Interviewer: Which surface of the target does the binder cover?

Designer: A patch of helices and neighbouring loops on glycerol-3-phosphate dehydrogenase (gpsA) from Methanothermobacter thermautotrophicus. Every structure and binding effect here is a computed prediction, not an experimental finding.

Interviewer: The target sequence is: MMVTVIGAGSFGTAIAQVLSWNAEMVRLMARRSEVVENINRTRENSAYHPGVKLRDNIEATLMDGSVLEESEYVFMAVPSGNLRSIVRSMNSSLEDKKIVSCIKGIEHPGLKTMSSVIREETGSRTVFSISGPNFADELIRGMTSGITVGASTRYAREIAGLLKSPRIILDHSENVEGVEFCGILKNVYAVAMGILDGQITGENHRHSLLTLCFREMNLILNEMGYGELHDRFCGFGDFLLTSTTDKSRNRTLGLMLGKKMRLSEDSTITIESLRSIRAIRELTEGLELPVLEMVYQTMQEPENVNLYIREFQERISRPEF

The starting minibinder, 105 residues long, is: SEKEKIVEEFRKRMREARKLLYEAAETGDREQAEELIEEAWEIAEEARDYAEELGDPKLERRAWEMEYEIAYTHFEIAEEFGDKEQARKSWRIFRKAYRQIRELR

Predicted starting complex, target first:
């Protein structure tokens, strides 16, 4: 089976390596010819994974819809902000493909999941998702990783066959968009944990706050009809990974905010985080979400983080029983 | 009634501004995007004026949310085209709109 991965960044290259163990050939589409040449000549993507040798059945190409003709499955691993334009540039080449989104983002305006963007632009009815605790540098090196497959059962089995490895642990949900929302929500709460870790110490406190964050995440999932996902790799697993490790960019952003460290207002990570937080607030209007509110207030007015943390602490210290 | 007519004018402007905003985000042409954004601003300000005339805090909040979305979209367009001055301006407007939304809770 031929498989194409669109997007040769950190995760796209990692997932291409995973797929290469089961597919006859993997085509990896990159925007830049120097990346294509680096992979094809040296079996490396040095910009993203220095020193990692890619398997011989991975072939890099430029973005070109014509090379999709031979592929049954297409994995999308481009930045969320670029997804719509990239899908349009492929035009009808994607219409009859089985498309798996690996993207943990939401389109704004319109509050659209990546799978929704793909369906709108292609008309395809076979659009799926994967998500989980998968740092790309660990995934590409064959370290143990859990992945949730968001697809109907038939297609979930096919996707599982493509991802099969002794070190890949799979679970499944038919809620394609639910899997995607888990990926969006965990980033919001990773920022929250970073902010709180920046001012509050102690393992009892930290784990109590992790519980409150996860509880809010579950309230949101339940409100949206995705409550069954809370204990999947895309849910608890990815939340725990991104909220507790120094490798998480969102937790690091939160930590800088909580320590009142200077941030550029033009920072891409700051802008992307605020976009996601705003989208989630719009989708959850009517729910009482004190952690989310604290994050939102802090992101809007970082100089006031001490006040927002104090208000949050006062709010959560009142018994609700 | 007269209030019902004002609410309908508000809703019409909100729909129109959102349509212009989506077109601005979709065009890929810098000059066209700027023109669509400017038009969306004019219509959103009209919607806010209607909401303030009615004195309805929910509609005032929705009008500020539209201005919030326009400013954020304009920021993204400015970033895409490397216009740092416009990006900073749009970010400041975005933050001011958020403060107004917060005060209307």
């Amino acid at each position: 089976m031929m498989v194409t991965v669109i997007g040769a960044g950190s995760f796209g290259t990692a997932i291409a390596q995973v797929l290469s163990w089961n597919a006859e050939m993997v085509r990896l589409m990159a925007r830049r010819s120097e990346v294509v040449e680096n992979i094809n000549r040296t079996r490396e993507n040095s910009a993203y994974h220095p020193g990692v040798k890619l398997r011989d059945n991975i072939e890099a190409t430029l973005m070109d819809g014509s090379v999709l003709e031979e592929s049954e499955y297409v994995f999308m691993a481009v930045p969320s902000g670029n997804l719509r334009s990239i899908v349009r540039s492929m035009n009808s080449s994607l219409e009859d493909k089985k498309i798996v989104s690996c993207i943990k983002g939401i389109e704004h305006p319109g509050l659209k999941t990546m799978s929704s963007v793909i369906r709108e632009e292609t008309g395809s009815r076979t659009v799926f998702s994967i998500s989980g605790p998968n740092f790309a540098d660990e995934l590409i090196r064959g370290m143990t990783s859990g992945i949730t497959v968001g697809a109907s059962t038939r297609y979930a089995r096919e996707i599982a066959g493509l991802l099969k490895s002794p070190r890949i642990i799979l679970d499944h949900s038919e809620n394609v968009e639910g899997v995607e929302f888990c990926g969006i929500l965990k980033n919001v709460y990773a920022v929250a944990m970073g902010i709180l870790d920046g001012q509050i110490t102690g393992e009892n406190h930290r784990h109590s706050l992790l519980t409150l964050c996860f509880r809010e995440m579950n309230l949101i999932l339940n409100e949206m009809g995705y409550g069954e996902l809370h204990d999947r790799f895309c849910g608890f697993g990815d939340f725990l990974l991104t909220s507790t490790t120094d490798k998480s960019r969102n937790r690091t952003l939160g930590l800088m905010l909580g320590k009142k460290m200077r941030l550029s207002e033009d920072s891409t990570i700051t802008i992307e985080s605020l976009r996601s937080i705003r989208a989630i607030r719009e989708l959850t209007e009517g729910l009482e979400l004190p952690v989310l509110e604290m994050v939102y207030q802090t992101m809007q007015e970082p100089e006031n983080v001490n006040l927002y943390i104090r208000e949050f602490q006062e709010r959560i210290s009142r018994p609700e029983f | 009634s007269e209030k019902e007519k004002i609410v309908e004018e508000f809703r019409k402007r909100m729909r129109e501004a959102r349509k212009l905003l989506y077109e601005a985000a979709e065009t890929g042409d810098r000059e066209q995007a700027e023109e669509l954004i400017e038009e969306a601003w004019e219509i959103a300000e009209e919607a806010r004026d209607y909401a303030e005339e009615l004195g309805d805090p929910k509609l005032e909040r929705r009008a500020w949310e539209m201005e919030y979305e326009i400013a954020y979209t304009h920021f993204e367009i400015a970033e895409e085209f490397g216009d740092k001055e416009q990006a900073r301006k749009s970010w400041r407007i975005f933050r001011k709109a958020y403060r107004q939304i917060r005060e209307l809770r």

How does the first trial, E65->W/E79->K/Y98->W, fare?

Designer: The starting design has no reliable placement on the target, so E65 and E79 in its third helix and Y98 in its fourth have no contacts to describe. The prediction stays just as poor, and the start remains the baseline.

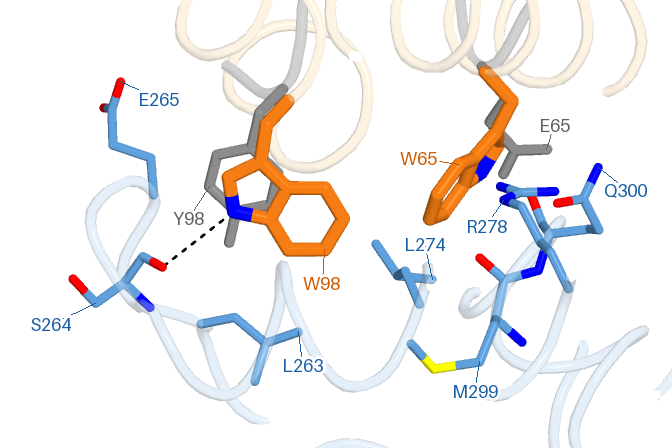
E65->W/Y98->W near target L274, R278 and Q300, with old side chains gray, new ones orange and target residues blue. Here and below, any dashes link polar atoms that lie close in one sampled model; only those that persist from model to model count as bonds in the text.

Interviewer: What about E65->W/K96->R?

Designer: Like E65, K96 in the binder's fourth helix has no defined partner. There is no predicted change, so neither mutation is kept.

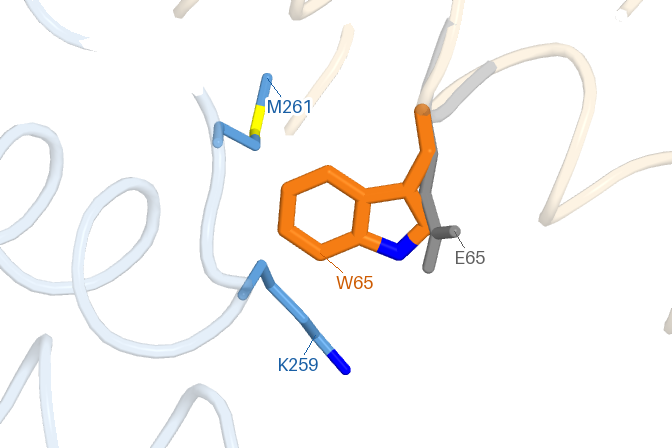
E65->W with target K259 and M261.

Interviewer: And E80->W?

Designer: This replaces a third-helix acid, also without assignable contacts. The design fares as poorly as the baseline.

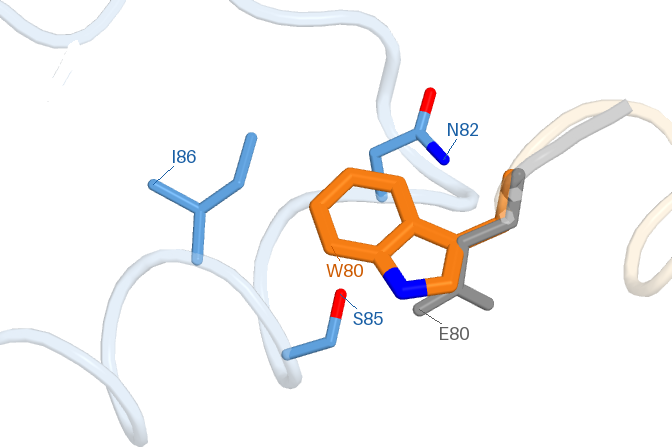
E80->W with target N82, S85 and I86.

Interviewer: What does F75->L do?

Designer: It trades an aromatic ring on the same helix, partners unknown, for a smaller hydrophobic group. The prediction is no different, and the binder still has no settled position.

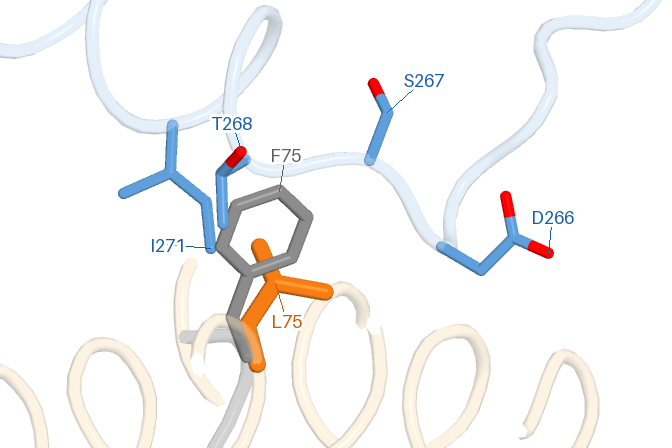
F75->L with target D266, T268 and I271.

Interviewer: How about R95->Y/R105->E?

Designer: R95 lies in the fourth helix and R105 at the binder's tail, neither with dependable contacts. The result is level again, leaving the baseline unchanged.

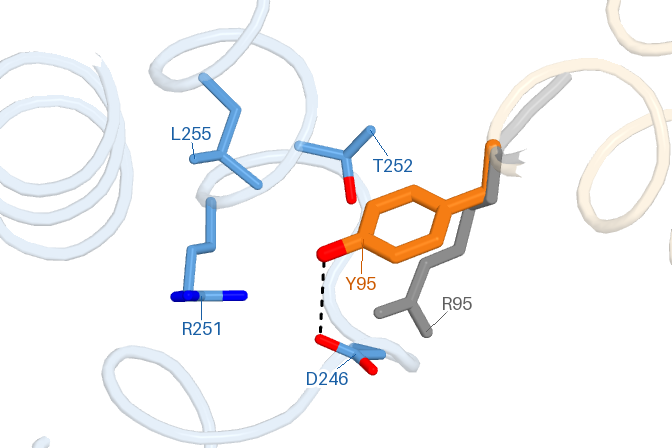
R95->Y with target D246, R251 and L255.

Interviewer: What happens with Y22->E/E65->W/Y68->E/R95->Y?

Designer: Y22 is in the first helix and Y68 in the third, and none of the replaced residues has a known partner. This is a large predicted gain, and it becomes the baseline.

W65 now rests against target P109, L111, R278 and E282, while E68 forms a salt bridge with R278. Y95 lies against target L263 and L274 and hydrogen-bonds to the backbone of M299 and Q300. E22 only grazes target R88. Aromatic packing plus a charge pair plausibly anchors the binder, but no single mutation can take the credit. W65 and Y95 each bring no benefit in the earlier combinations.

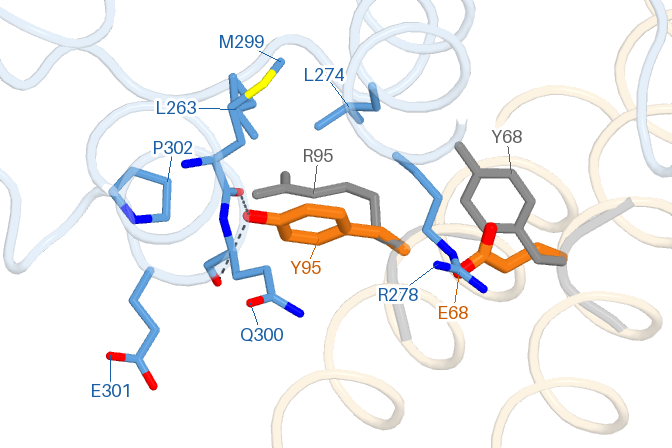
R95->Y/Y68->E with target L263, L274, R278 and Q300.

Interviewer: On that baseline, what does R105->E do?

Designer: The tail arginine has no lasting contact with the target. The mutation comes out behind in the prediction and is dropped. E105 makes a salt bridge with target R281 and a hydrogen bond to Y296, but sits near the negative E282. Elsewhere, some contacts form while others go, including binder R61's salt bridge with target E285. The repulsion and rearrangement may offset the new bonds.

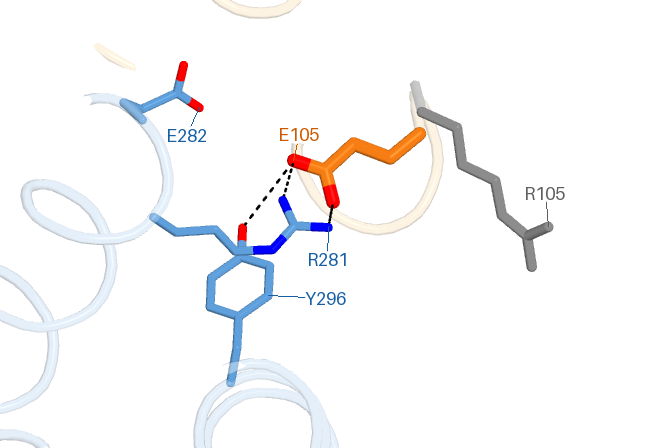
R105->E with target R281, E282 and Y296.

Interviewer: And W65->T/E69->T/R99->Y?

Designer: W65 covers the target patch around P109 and R278. Nearby, binder E69 touches target H108 and P109 and pairs with R275. On the fourth helix, R99 bonds to the backbone of target Q300 and pairs with E303. The predicted loss is large, so the baseline stands.

The binder sits differently, with T69 against target M261, T65 just brushing it, and Y99 hydrogen-bonded to target D246. Removing a broad ring and those charge pairs probably undoes the original fit, though their effects cannot be separated.

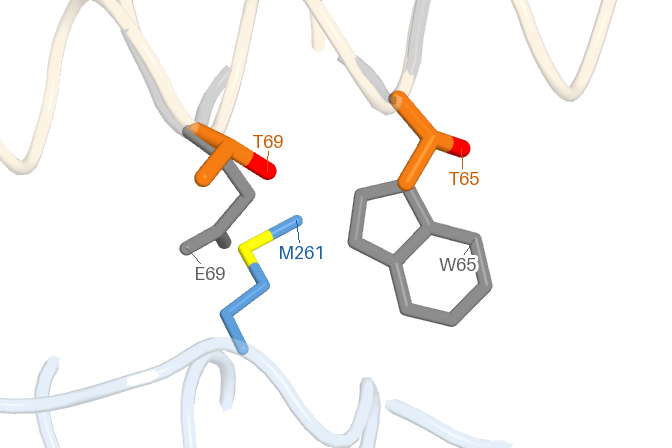
W65->T/E69->T with target M261.

Interviewer: What about Y98->W alone?

Designer: Y98 nestles among target L274, R278, Y296, M299 and Q300, hydrogen-bonding to the L274 backbone. Tryptophan comes out ahead in the prediction and joins the baseline. It keeps that bond and those neighbours and also reaches target I277, so the larger ring likely fills the space better. The same mutation brings nothing within the first trial, perhaps because it needs a binder that is already seated.

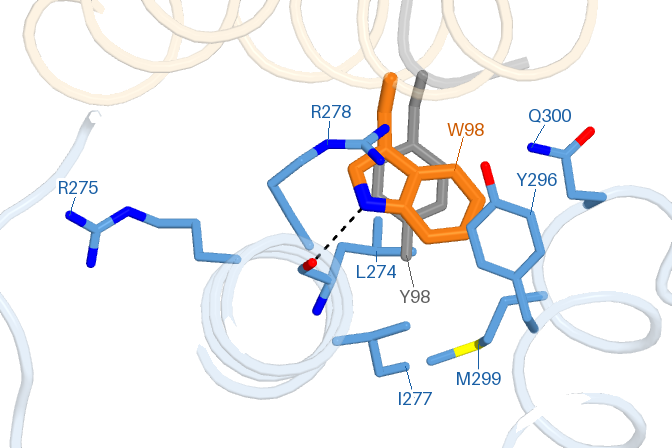
Y98->W with target L274, I277, Y296 and M299.

Interviewer: How does E68->I fare?

Designer: E68 lies against target R278 and forms a salt bridge with it. Replacing it brings a large predicted loss, so glutamate stays. With isoleucine, the binder can no longer be placed reliably. Neither isoleucine nor the original tyrosine offers a negative charge, which suggests this pairing helps fix the binder's position.

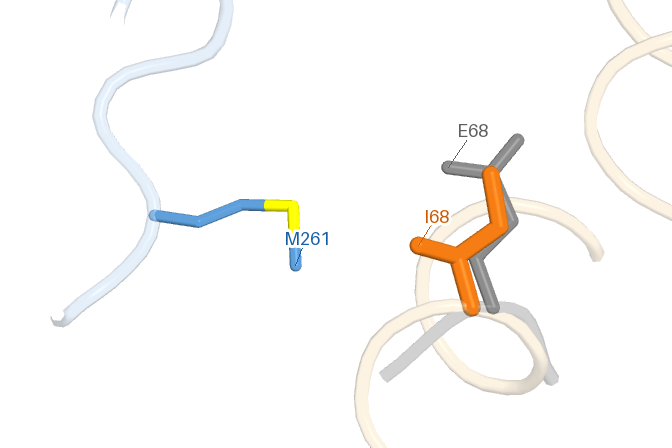
E68->I with target M261.

Interviewer: And E85->R/K96->R?

Designer: Both are in the binder's fourth helix, with no sustained target contact. The prediction is about even, and they are not carried forward. Neither arginine finds a steady partner, which probably explains the indifference despite some shuffling of contacts elsewhere.

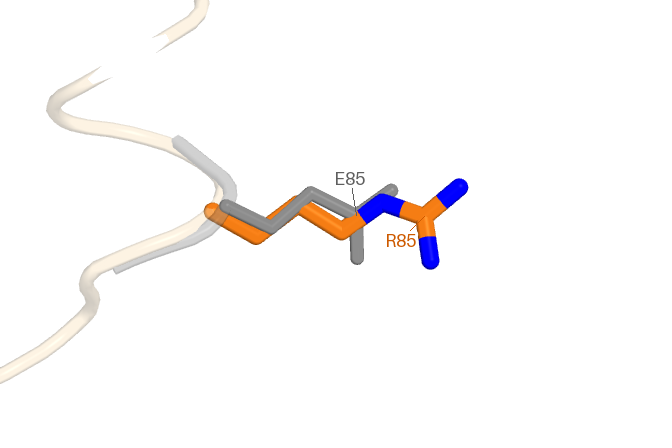
E85->R, with no target residue close enough to draw.

Interviewer: What comes of R15->E/R105->E?

Designer: Neither R15, in the first helix, nor R105 engages the target consistently. The pair roughly ties with the baseline and is set aside. E15 stays unengaged, while E105 bridges to target R278 and R281, again close to E282. Attraction and repulsion may cancel, but the contacts don't establish why E105 is costly earlier and tolerated in this combination.

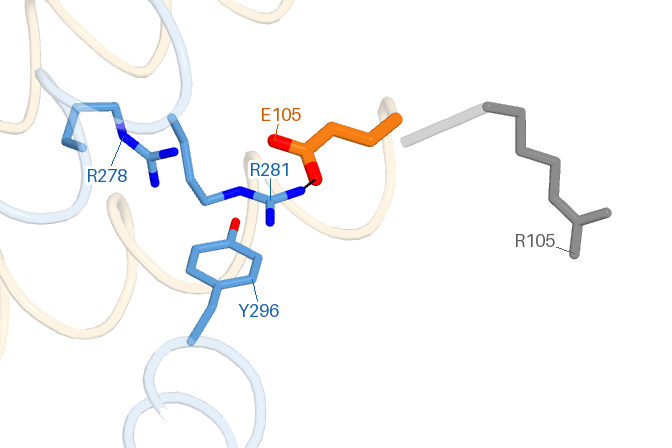
R105->E with target R278, R281 and Y296.

Interviewer: What does E79->K do by itself?

Designer: E79 makes only glancing contact with target T268. The mutation gives a predicted gain and enters the baseline. K79 hydrogen-bonds to the backbone of D266 in a target loop. Lysine can donate to a backbone carbonyl where a charged glutamate cannot, which may secure this edge. As with W98, the first trial suggests it helps only once the binder is seated.

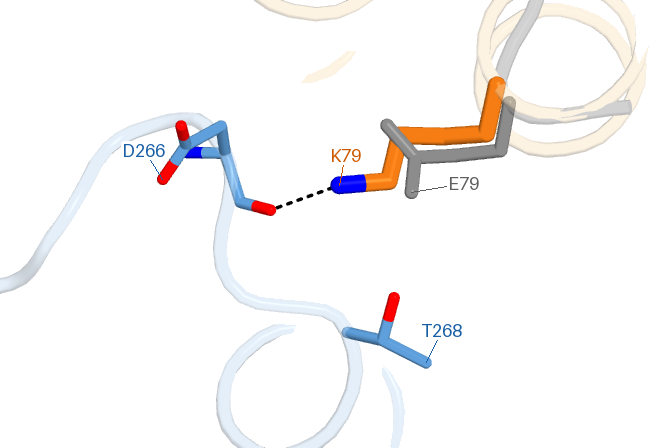
E79->K with target D266 and T268.

Interviewer: And W98->V?

Designer: W98 contacts target L274, I277, R278, Y296, M299 and Q300. Valine comes out behind in the prediction, so tryptophan is retained. V98 reaches only target L274 and Q300, the ring's hydrogen bond disappears, and the binder shifts, losing first-helix salt bridges to target E107 and R88. Both valine and tyrosine trail tryptophan, consistent with a site that rewards bulk.

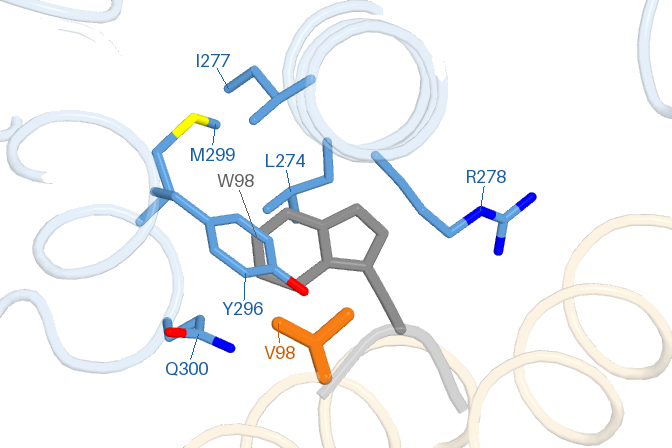
W98->V with target L274, I277, Y296 and Q300.

Interviewer: Which design is best overall?

Designer: The one carrying Y22->E/E65->W/Y68->E/E79->K/R95->Y/Y98->W. It comes out far ahead of the start in the prediction, with a confidently modelled interface.

Its sequence is: SEKEKIVEEFRKRMREARKLLEEAAETGDREQAEELIEEAWEIAEEARDYAEELGDPKLERRAWWMEEEIAYTHFEIAKEFGDKEQARKSWRIFYKAWRQIRELR

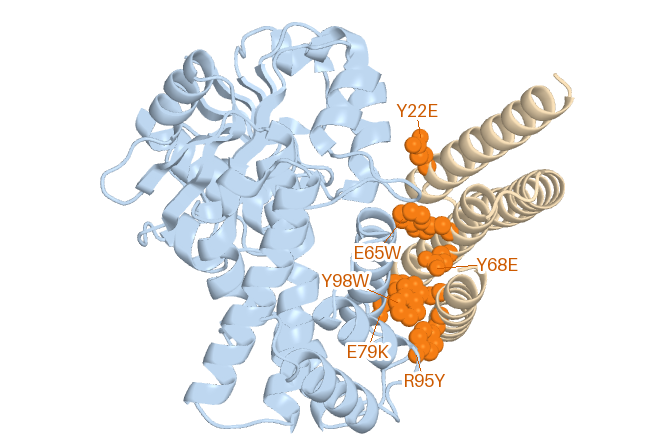
The whole final complex, with the target pale blue, the binder pale orange and side chains that differ from the start as orange spheres.

Interviewer: So what does this target want from a binder?

Designer: The predictions favor an aromatic face on the binder's third and fourth helices, supported by matched charges. Single mutations make the clearest case for an acid at 68 facing target R278, tryptophan at 98 beside target L274 and I277, and lysine at 79 reaching the target's D266 backbone.

Support for binder W65, E69, Y95 and R99 comes only from combined mutations. Binder Y72, W91 and F94 surround target I271 in the model, though no trial varies them.

The changes to avoid are making 68 hydrophobic, shrinking 98, or stripping 65, 69 and 99 together. Charge swaps away from the interface bring no predicted gain, and neither does an acid at 105, whose new salt bridges come with a like charge nearby.